The starting design is a 63-residue minibinder, two helices joined by a loop, set against a protein-glutamate methylesterase from Sporocytophaga (possibly a single domain of it).

Target sequence: MLGKMEAIVVGGSWGGIDAVIKILSALPSDYKPTMIIALHRPKNVVNSLEGILKRYSKIPFSEPQDKEEIRFNHVYLAPSNYHLFIEKERIFSLDVSPPVNYFRPSIDVLFESAAEVYGKLLTGILLTGANKDGGDGMKTIAENGGFTIVQDPSTAASGIMPSAALRLIKPDFLGNIHSIIELISSGKEFIWQ

Starting design: MKTEEEKIKDLLIEIKYDIKYFSAMYDLIFKGKFDATDKDVKNYLKELSDTLEDNIEELKKYL

Predicted complex (target, then binder):
Amino acid sequence: MLGKMEAIVVGGSWGGIDAVIKILSALPSDYKPTMIIALHRPKNVVNSLEGILKRYSKIPFSEPQDKEEIRFNHVYLAPSNYHLFIEKERIFSLDVSPPVNYFRPSIDVLFESAAEVYGKLLTGILLTGANKDGGDGMKTIAENGGFTIVQDPSTAASGIMPSAALRLIKPDFLGNIHSIIELISSGKEFIWQ
Amino acid sequence: MKTEEEKIKDLLIEIKYDIKYFSAMYDLIFKGKFDATDKDVKNYLKELSDTLEDNIEELKKYL
């Protein structure tokens, strides 16, 4: 089911902190794929979210800087008040373009740029949220051959975000957080170069 | 260029989201997932409160 992957992008909004904590808590310290997380957050929530989430990660965890090289065996949290892009050289780019769907970072912006760079080596996960952001990004991941995972809206704190994706694509996997964790933990064909 | 009405609507939407994030933190604290006295949780609540206050202050300029 889950093929080779180099990177995972994760998007969420309302209820997303809890969902991300569950995912991070379950991953071993030697988990090879790069994980990049965009959570919608209020504009002045700048310093605290990294501190909260980092505690649950056995994998190195940081907010990326502009032009930073993307590392394997690392979790990145998109910083507040920037859009986070993935460039063709597998480096991060931060941008101050206007909010998309009232948020910066935008899930669509991250997912669309990652899809262009990673293609079929990308897995995209769209979680709970109260905003349609992420739906178009998931479509772009699918169109570029990436693996698409959507949290079942019936199990989400808010189903608006995952439902937006389901209107646009048939995901490769639809499930609750526990089944998603099982899927991404059990894959053995990782690409880490 | 945005009209006054559009600016007010955008602020109301932002405030709605701020309130949802406050509610989400309430749920995590009251379910016992977060300790309300934890330094990072307090900082999150402060940053969230600052966001809501800024949006309310901006909205008041049109009222």
């Amino acid at each position: 089911m889950l093929g080779k992957m180099e990177a995972i992008v994760v998007g969420g909004s309302w209820g997303g902190i809890d969902a991300v904590i569950k995912i991070l808590s379950a991953l071993p310290s030697d988990y090879k794929p790069t994980m990049i997380i965009a959570l919608h957050r209020p504009k002045n929530v700048v310093n605290s979210l990294e501190g909260i989430l980092k505690r649950y990660s056995k994998i190195p965890f940081s907010e990326p800087q502009d032009k930073e090289e993307i590392r394997f065996n690392h979790v990145y949290l998109a910083p507040s008040n920037y859009h986070l892009f993935i460039e063709k050289e597998r480096i991060f780019s931060l941008d101050v373009s206007p909010p998309v769907n009232y948020f910066r970072p935008s899930i669509d912006v991250l997912f669309e740029s990652a899809a262009e760079v990673y293609g079929k080596l990308l897995t995209g996960i769209l979680l709970t949220g109260a905003n349609k952001d992420g739906g178009d990004g998931m479509k772009t991941i699918a169109e570029n051959g990436g693996f698409t995972i959507v949290q079942d809206p019936s199990t989400a704190a808010s189903g608006i975000m995952p439902s937006a994706a389901l209107r646009l694509i048939k995901p490769d996997f639809l499930g609750n957080i526990h089944s998603i964790i099982e899927l991404i933990s059990s894959g053995k064909e990782f690409i880490w170069q | 260029m945005k009209t006054e009405e559009e600016k007010i609507k955008d602020l109301l939407i932002e405030i709605k989201y701020d309130i949802k994030y406050f509610s989400a933190m309430y749920d995590l604290i009251f379910k016992g997932k977060f300790d309300a006295t934890d330094k990072d949780v307090k900082n999150y609540l402060k940053e969230l409160s600052d966001t809501l206050e800024d949006n309310i202050e901006e909205l008041k300029k049109y009222l």

The binder's first helix runs past the target's Tyr102, Phe103, Trp14 and Pro42. Its loop lies near target Ile21 and Ile52, and its second helix follows the target's Pro42 to Ser48 stretch and pairs acidic side chains with Arg55. All structures and binding effects described here come from computation, not experiment. Each trial mutates the best design so far, called the template.

Trial 1 combines D10I, D50S and T51Y. Binder Asp10 hydrogen-bonds to target Tyr102, Asp50 contacts target Asn44, and Thr51 fits against target Pro42, Lys43 and Asn44. The variant ranks worse and is set aside. The model cannot place it reliably, so any explanation is tentative: tyrosine may be too bulky for the threonine's site, or the lost polar groups may matter.

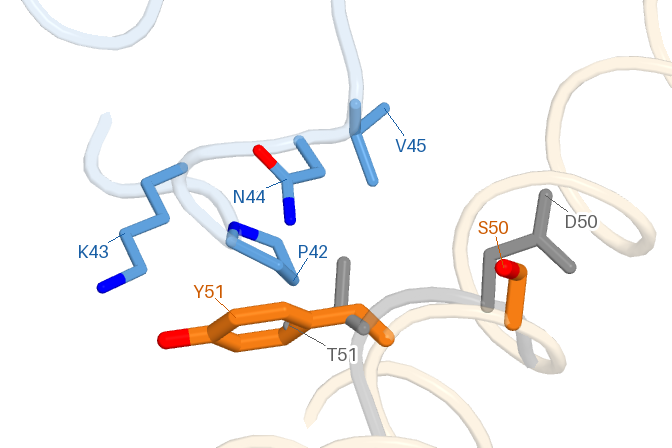
T51Y and D50S near target Pro42 to Val45, with old side chains gray, new ones orange and target residues blue. Throughout, dashed lines are the polar contacts of just the one model drawn; the text goes by what most predictions agree on, which may be fewer bonds.

Trial 2 makes E14I, Y44I and E47Q. Binder Glu14 grazes target Lys43 and Tyr102, Tyr44 rests on target Ile17, Val45, Ser48 and Ile52, and Glu47 hydrogen-bonds along target Val46 to Ser48. Computed binding is essentially unchanged, and the template stays. Binder Ile44 reaches target Trp14, Val45 and Ser48, while Gln47 keeps only the hydrogen bond to the target's Val46 backbone. New packing may offset the lost bonds.

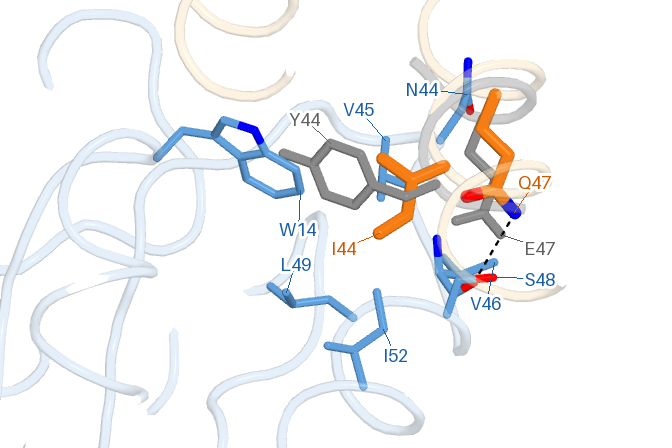
E47Q and Y44I with target Trp14, Val45, Val46 and Ser48.

In trial 3, L28N replaces a leucine lying on target Ile17 and Asp18, and N55K replaces an asparagine hydrogen-bonded to target Lys43. By the model, this design is less likely to bind, and it is dropped. Its position on the target is uncertain. Plausibly, asparagine covers a nonpolar surface poorly, or the new lysine repels the target's own.

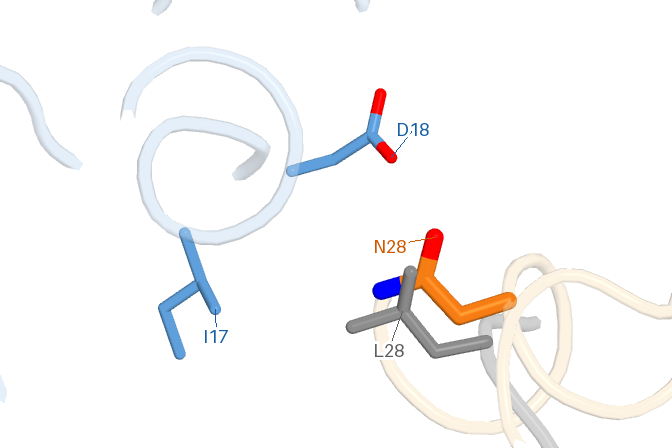
L28N beside target Ile17 and Asp18.

Trial 4 pairs A24Y with E47M. The binder's small Ala24 touches target Trp14, and Glu47 holds the target's Val46 to Ser48 segment. The pair underperforms in silico and is discarded. No dependable placement emerges, though a tyrosine could crowd the tryptophan, and methionine cannot reproduce a carboxylate's hydrogen bonds.

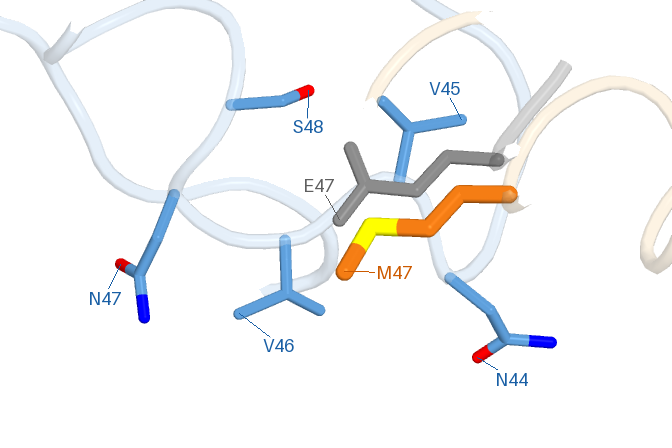
E47M alongside target Asn44 to Ser48.

Trial 5 introduces Y21W and E47D. Binder Tyr21 sits among target His40, Arg41, Pro42 and Phe103, hydrogen-bonding to Ser13 and the His40 backbone, while Glu47 again bonds to the segment ending at target Ser48. The variant ranks about level with the template, which is retained. Binder Trp21 fills much the same site and adds target Trp14, but neither new residue keeps the old hydrogen bonds. Those bonds therefore seem replaceable in this pose.

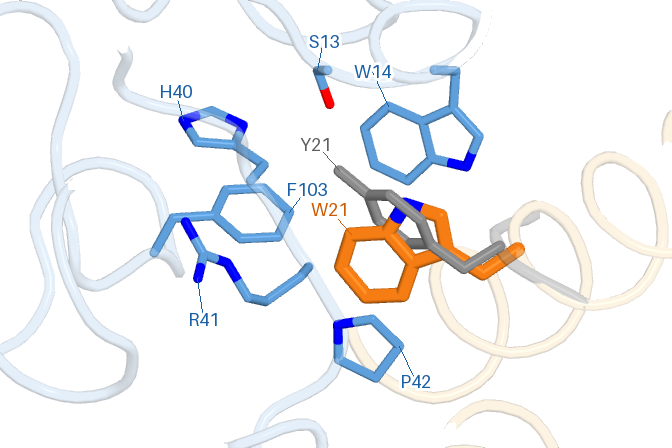
Y21W among target Trp14, His40, Arg41, Pro42 and Phe103.

Trial 6 removes two hydroxyls with Y44F and Y62F. Binder Tyr44 contacts target Ile17, Val45, Ser48 and Ile52, whereas Tyr62 has no lasting contact with the target. Computed binding goes up sharply, and this becomes the template.

Neither phenylalanine touches the target consistently. Instead the binder shifts: its Tyr17 gains target Trp14, its Asp18 meets Pro42, and its Tyr21 reaches Ile17 while giving up the bonds to Ser13 and His40. Losing a hydroxyl may let the helices settle differently, but the trial does not separate the two mutations.

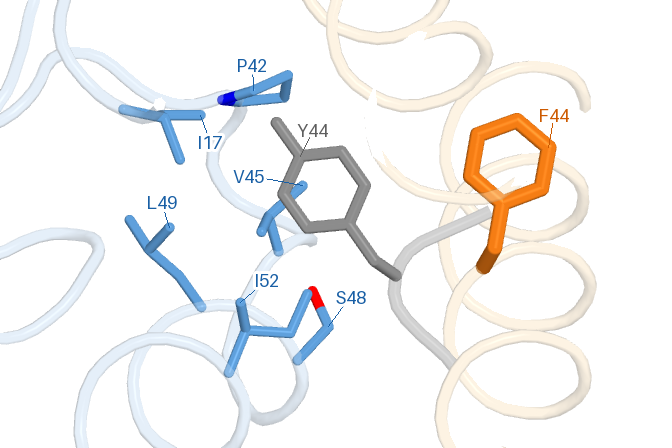
Y44F with target Ile17, Val45, Ser48 and Ile52.

Trial 7 tests A24V and F34I. In the new template, binder Ala24 touches target Trp14, and Phe34 in the loop leans on target Tyr56. The design ranks far lower and is not kept. Binder Val24 still meets the tryptophan, but Ile34 only brushes target Ile21 and Tyr56, and binder Tyr17 loses target Tyr102. The branched valine may displace the helix, or the loop may lose its grip.

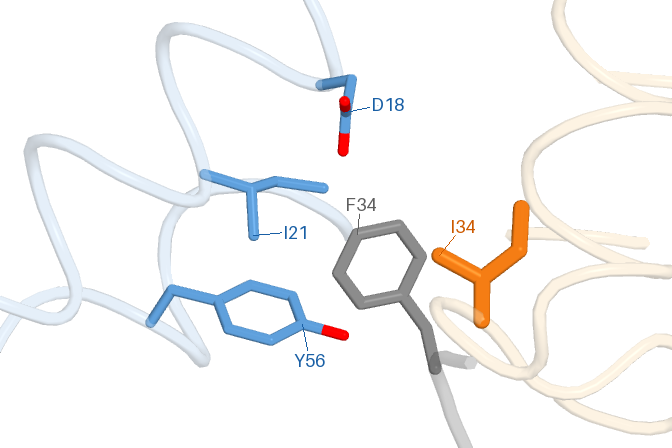
F34I near target Asp18, Ile21 and Tyr56.

Trial 8 brings T37Q and N43L. Binder Thr37 skims target Arg55, and Asn43 lies against target Ser48. Computed binding goes down, so the template stands. Binder Leu43 touches target Asn47 as well as Ser48, but Gln37 makes no regular contact and binder Tyr21 leaves target Ile17 and Val45. The added contact puts a greasy side chain on polar residues, which probably earns little.

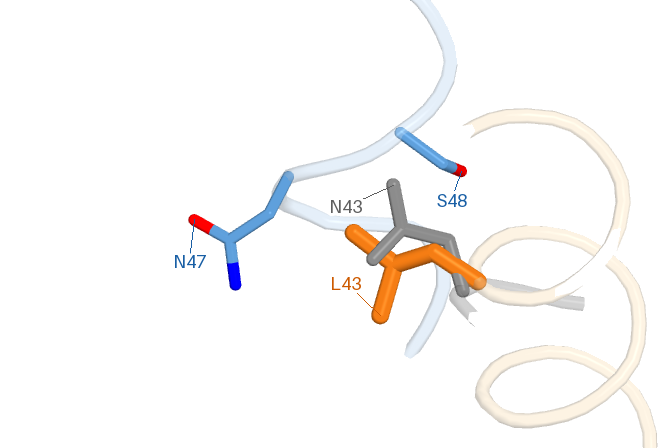
N43L next to target Asn47 and Ser48.

Trial 9 installs two tryptophans, E14W and M25W. Binder Glu14 is at the fringe of target Tyr102, and Met25 rests on target Ile52. The variant underperforms in silico and is left behind. Binder Trp14 packs against target Tyr102 and bonds to its backbone, and Trp25 keeps target Ile52. However, binder Asp18 loses target Pro42, and Tyr21 loses target Ile17 and Val45, suggesting that the extra bulk disturbs the central fit.

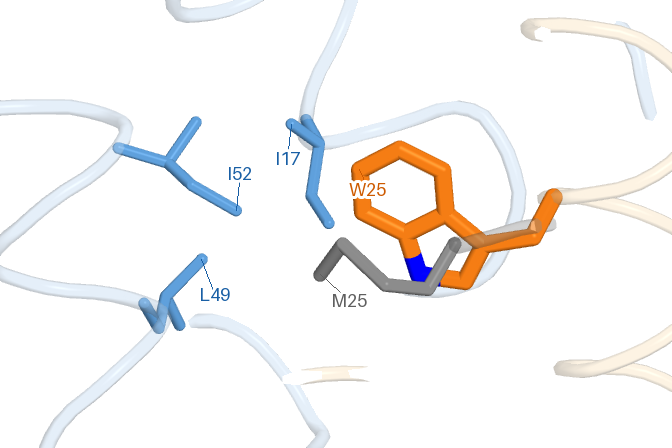
M25W with target Ile17, Leu49 and Ile52.

Trial 10 combines E5R, K20L and F34I. Binder Glu5 has no stable target contact, Lys20 lies along target Trp14, and Phe34 leans on target Tyr56. The design ranks higher, and all three mutations enter the template.

Binder Arg5 stays clear of the interface. Leu20 offers target Trp14 a nonpolar partner, Ile34 contacts both target Ile52 and Tyr56, and binder Asp35 now makes backbone hydrogen bonds with target Arg55 and Tyr56. F34I also appeared in trial 7, so its effect seems to depend on its companions, and A24V becomes the likelier cause of that earlier loss.

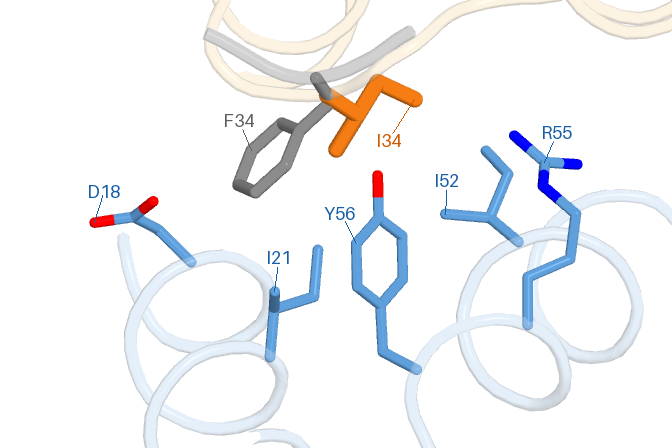
F34I among target Ile21, Ile52, Arg55 and Tyr56.

Trial 11 makes D10L and F22L. Binder Asp10 hydrogen-bonds to target Tyr102, and Phe22 covers target Pro42 and Val45. By the model, the result is much less likely to bind, and it is rejected. Binder Leu10 touches the tyrosine without bonding to it, Leu22 no longer holds the target, and Met25 loses target Ile52. A polar anchor and a broad nonpolar contact vanish together, and either could account for the drop.

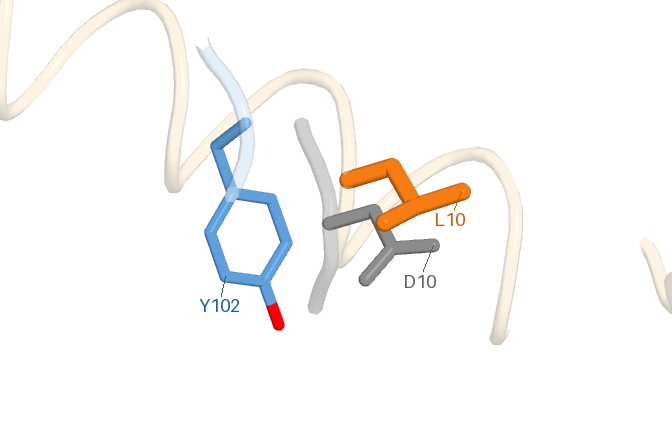
D10L beside target Tyr102.

Trial 12 shrinks side chains with L20G, K31V and I34V. Binder Leu20 sits on target Trp14, Lys31 has no persistent target partner, and Ile34 spans target Ile52 and Tyr56. Computed binding goes down steeply, leaving the template in place. Binder Gly20 hardly reaches the tryptophan, Val34 keeps only target Tyr56, and Val31 remains out of contact. Reduced packing is a likely cause, and glycine may also loosen the helix.

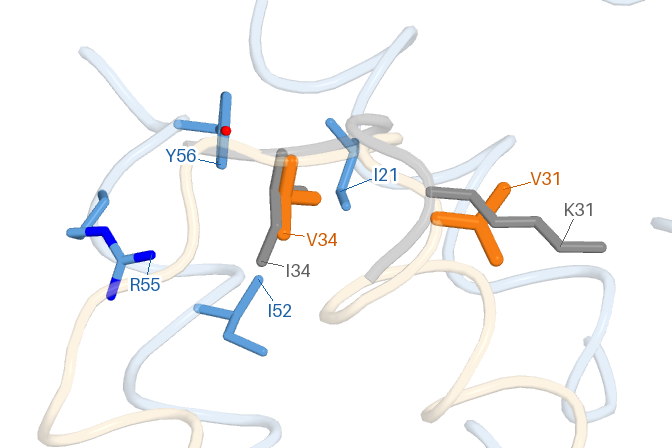
I34V and K31V near target Ile21, Ile52, Arg55 and Tyr56.

In trial 13, A36M enlarges a loop residue that just reaches target Arg55. E47K reverses the charge of a glutamate that touches target Val45 and bonds to Ser48, including its backbone. The variant ranks far worse and is abandoned. Its binding arrangement is unresolved, but lysine cannot accept hydrogen bonds as glutamate does, which may contribute.

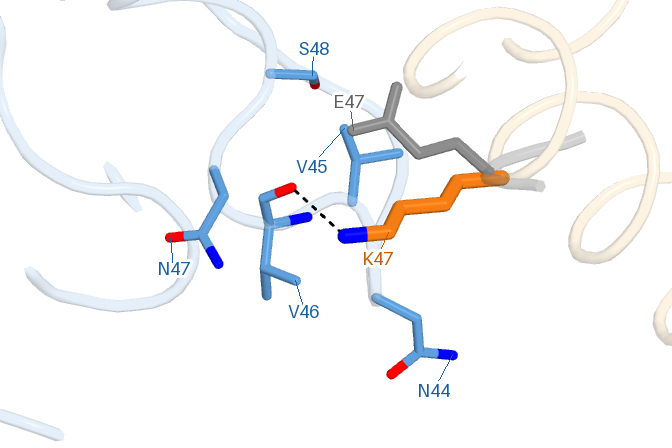
E47K alongside target Asn44 to Ser48.

Trial 14 applies L20F, F22Y and L28V. Binder Leu20 contacts target Trp14, Phe22 covers target Pro42 and Val45, and Leu28 meets target Ile21. This combination ranks lower and is not adopted. Binder Tyr22 preserves the old contacts, but Phe20 moves to target Ala130, Val28 moves to target Ile17, and Asp35 loses its bond to target Arg55. Side-chain shape, beyond hydrophobicity alone, appears to matter.

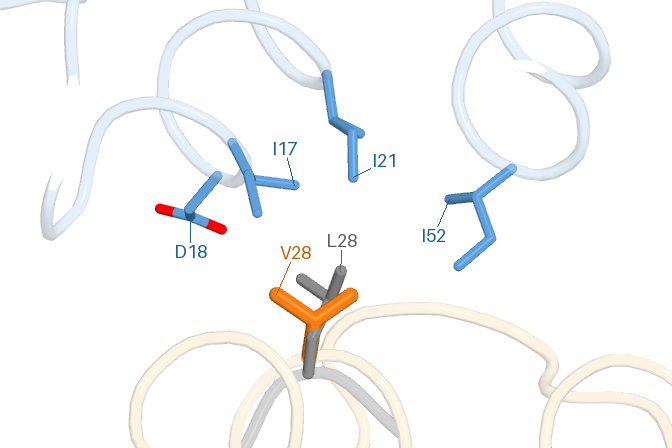
L28V with target Ile17, Asp18, Ile21 and Ile52.

Trial 15 alters three acids through D10E, E47L and D54N. Binder Asp10, Glu47 and Asp54 hydrogen-bond to target Tyr102, Ser48 and Asn44, respectively. The design underperforms in silico, and the template remains. Binder Asn54 bonds to the target's Asn44 backbone, but Glu10 scarcely touches Tyr102, and Leu47 lies on target Val45 and Asn47 without hydrogen bonds. Binder Tyr21 and Phe22 also lose target Val45, so the polar anchors may help position the nonpolar center.

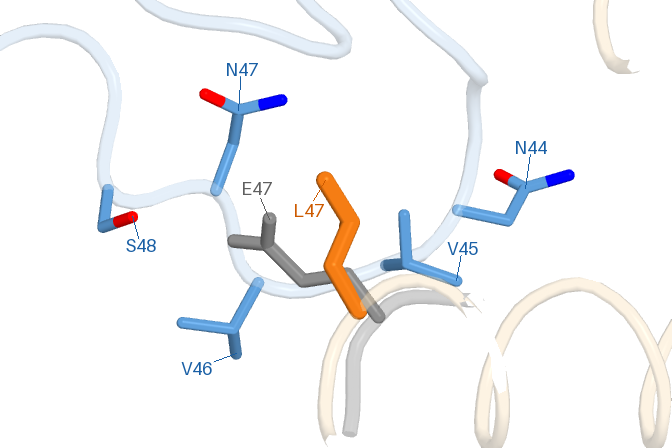
E47L alongside target Asn44 to Ser48.

Trial 16 changes charges with I13E, T37D and E53K. Binder Ile13 presses on target Tyr102, Thr37 is marginally in touch with target Arg55, and Glu53 has no regular partner on the target. By the model, binding becomes far less likely, and the mutations are dropped. Binder Asp37 and Lys53 form no lasting contacts. Glu13 still meets the tyrosine, but binder Tyr17 slides from target Tyr102 and Asn131 to Ala130. A carboxylate probably suits that aromatic surface less well than isoleucine.

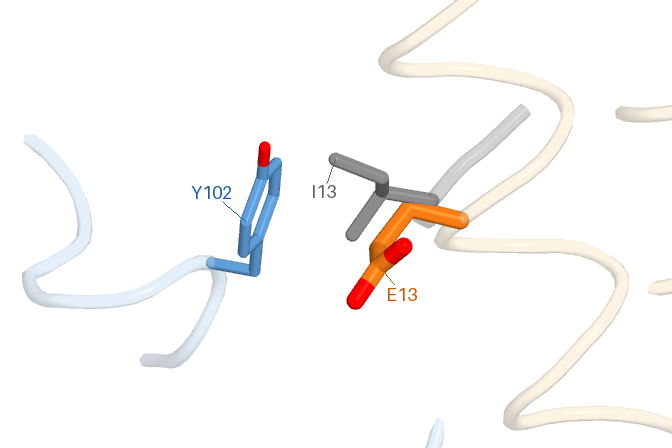
I13E beside target Tyr102.

Trial 17 makes F22K, L28I and D35E. Binder Phe22 covers target Pro42 and Val45, Leu28 meets target Ile21, and Asp35 makes backbone bonds with target Arg55 and Tyr56. The variant ranks much lower and is discarded. Binder Ile28 adds target Ile17, but Lys22 only grazes target Pro42, Glu35 disengages, and Met25 and Ile34 both leave target Ile52. Poorer nonpolar coverage and a rearranged loop may share responsibility.

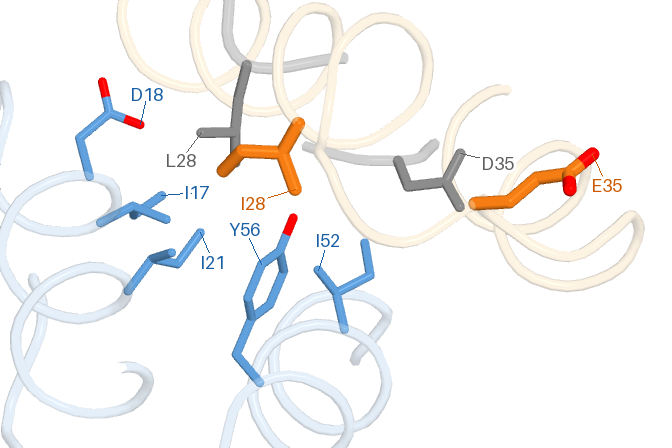
L28I and D35E near target Ile17, Ile21, Ile52 and Tyr56.

Trial 18 pairs F22Q, at the ring covering target Pro42 and Val45, with N43H, at the asparagine against target Ser48. Computed binding goes down, and the template is kept. Binder His43 maintains the serine contact, while Gln22 has no steady hold on the target. Losing the aromatic cover is the more plausible explanation.

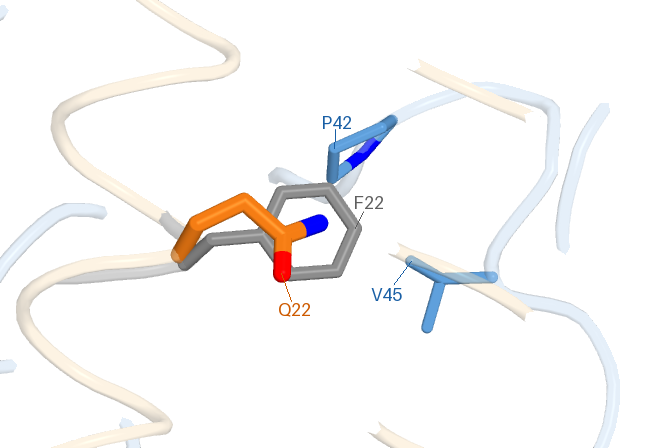
F22Q near target Pro42 and Val45.

The best design overall is the template from trial 10, carrying E5R, K20L, F34I, Y44F and Y62F. It ranks far better than the start, and its interface is predicted with confidence.

Final design: MKTEREKIKDLLIEIKYDILYFSAMYDLIFKGKIDATDKDVKNFLKELSDTLEDNIEELKKFL

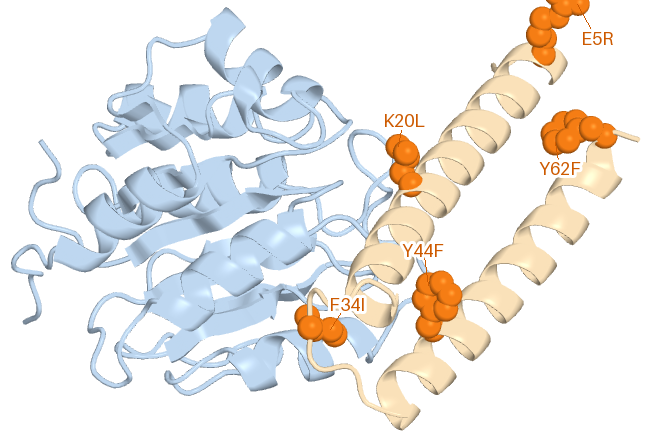
The final complex, with the target pale blue, the binder pale orange and side chains that differ from the start shown as orange spheres.

For this target, the predictions favor a closely fitted nonpolar center bordered by polar anchors, although grouped mutations make each position's preference an inference. The center calls for aromatic rings at binder positions 21 and 22, over target Pro42 and Val45. Leu20 suits target Trp14, and Met25, Leu28 and Ile34 supply medium-sized nonpolar side chains for the patch formed by target Ile21, Ile52 and Tyr56. Target Tyr102 is best served by binder Ile13 and Tyr17, with the short Asp10 providing a hydrogen bond.

At the edges, the favored design places binder Glu47 at target Ser48, Asp54 at Asn44 and Asp40 at Arg55, with the backbone of binder Asp35 bonded to target Arg55 and Tyr56. It also has phenylalanine at binder positions 44 and 62, a pairing that comes with the shifted pose despite making no steady target contact.

The predictions argue against enlarging binder Ala24, trimming positions 20 and 34 to glycine and valine, replacing the ring at 22 with a nonaromatic side chain, putting a charge at 13, or making 47 nonpolar or positive. An added contact is not expected to help if it pulls the first helix out of its fit.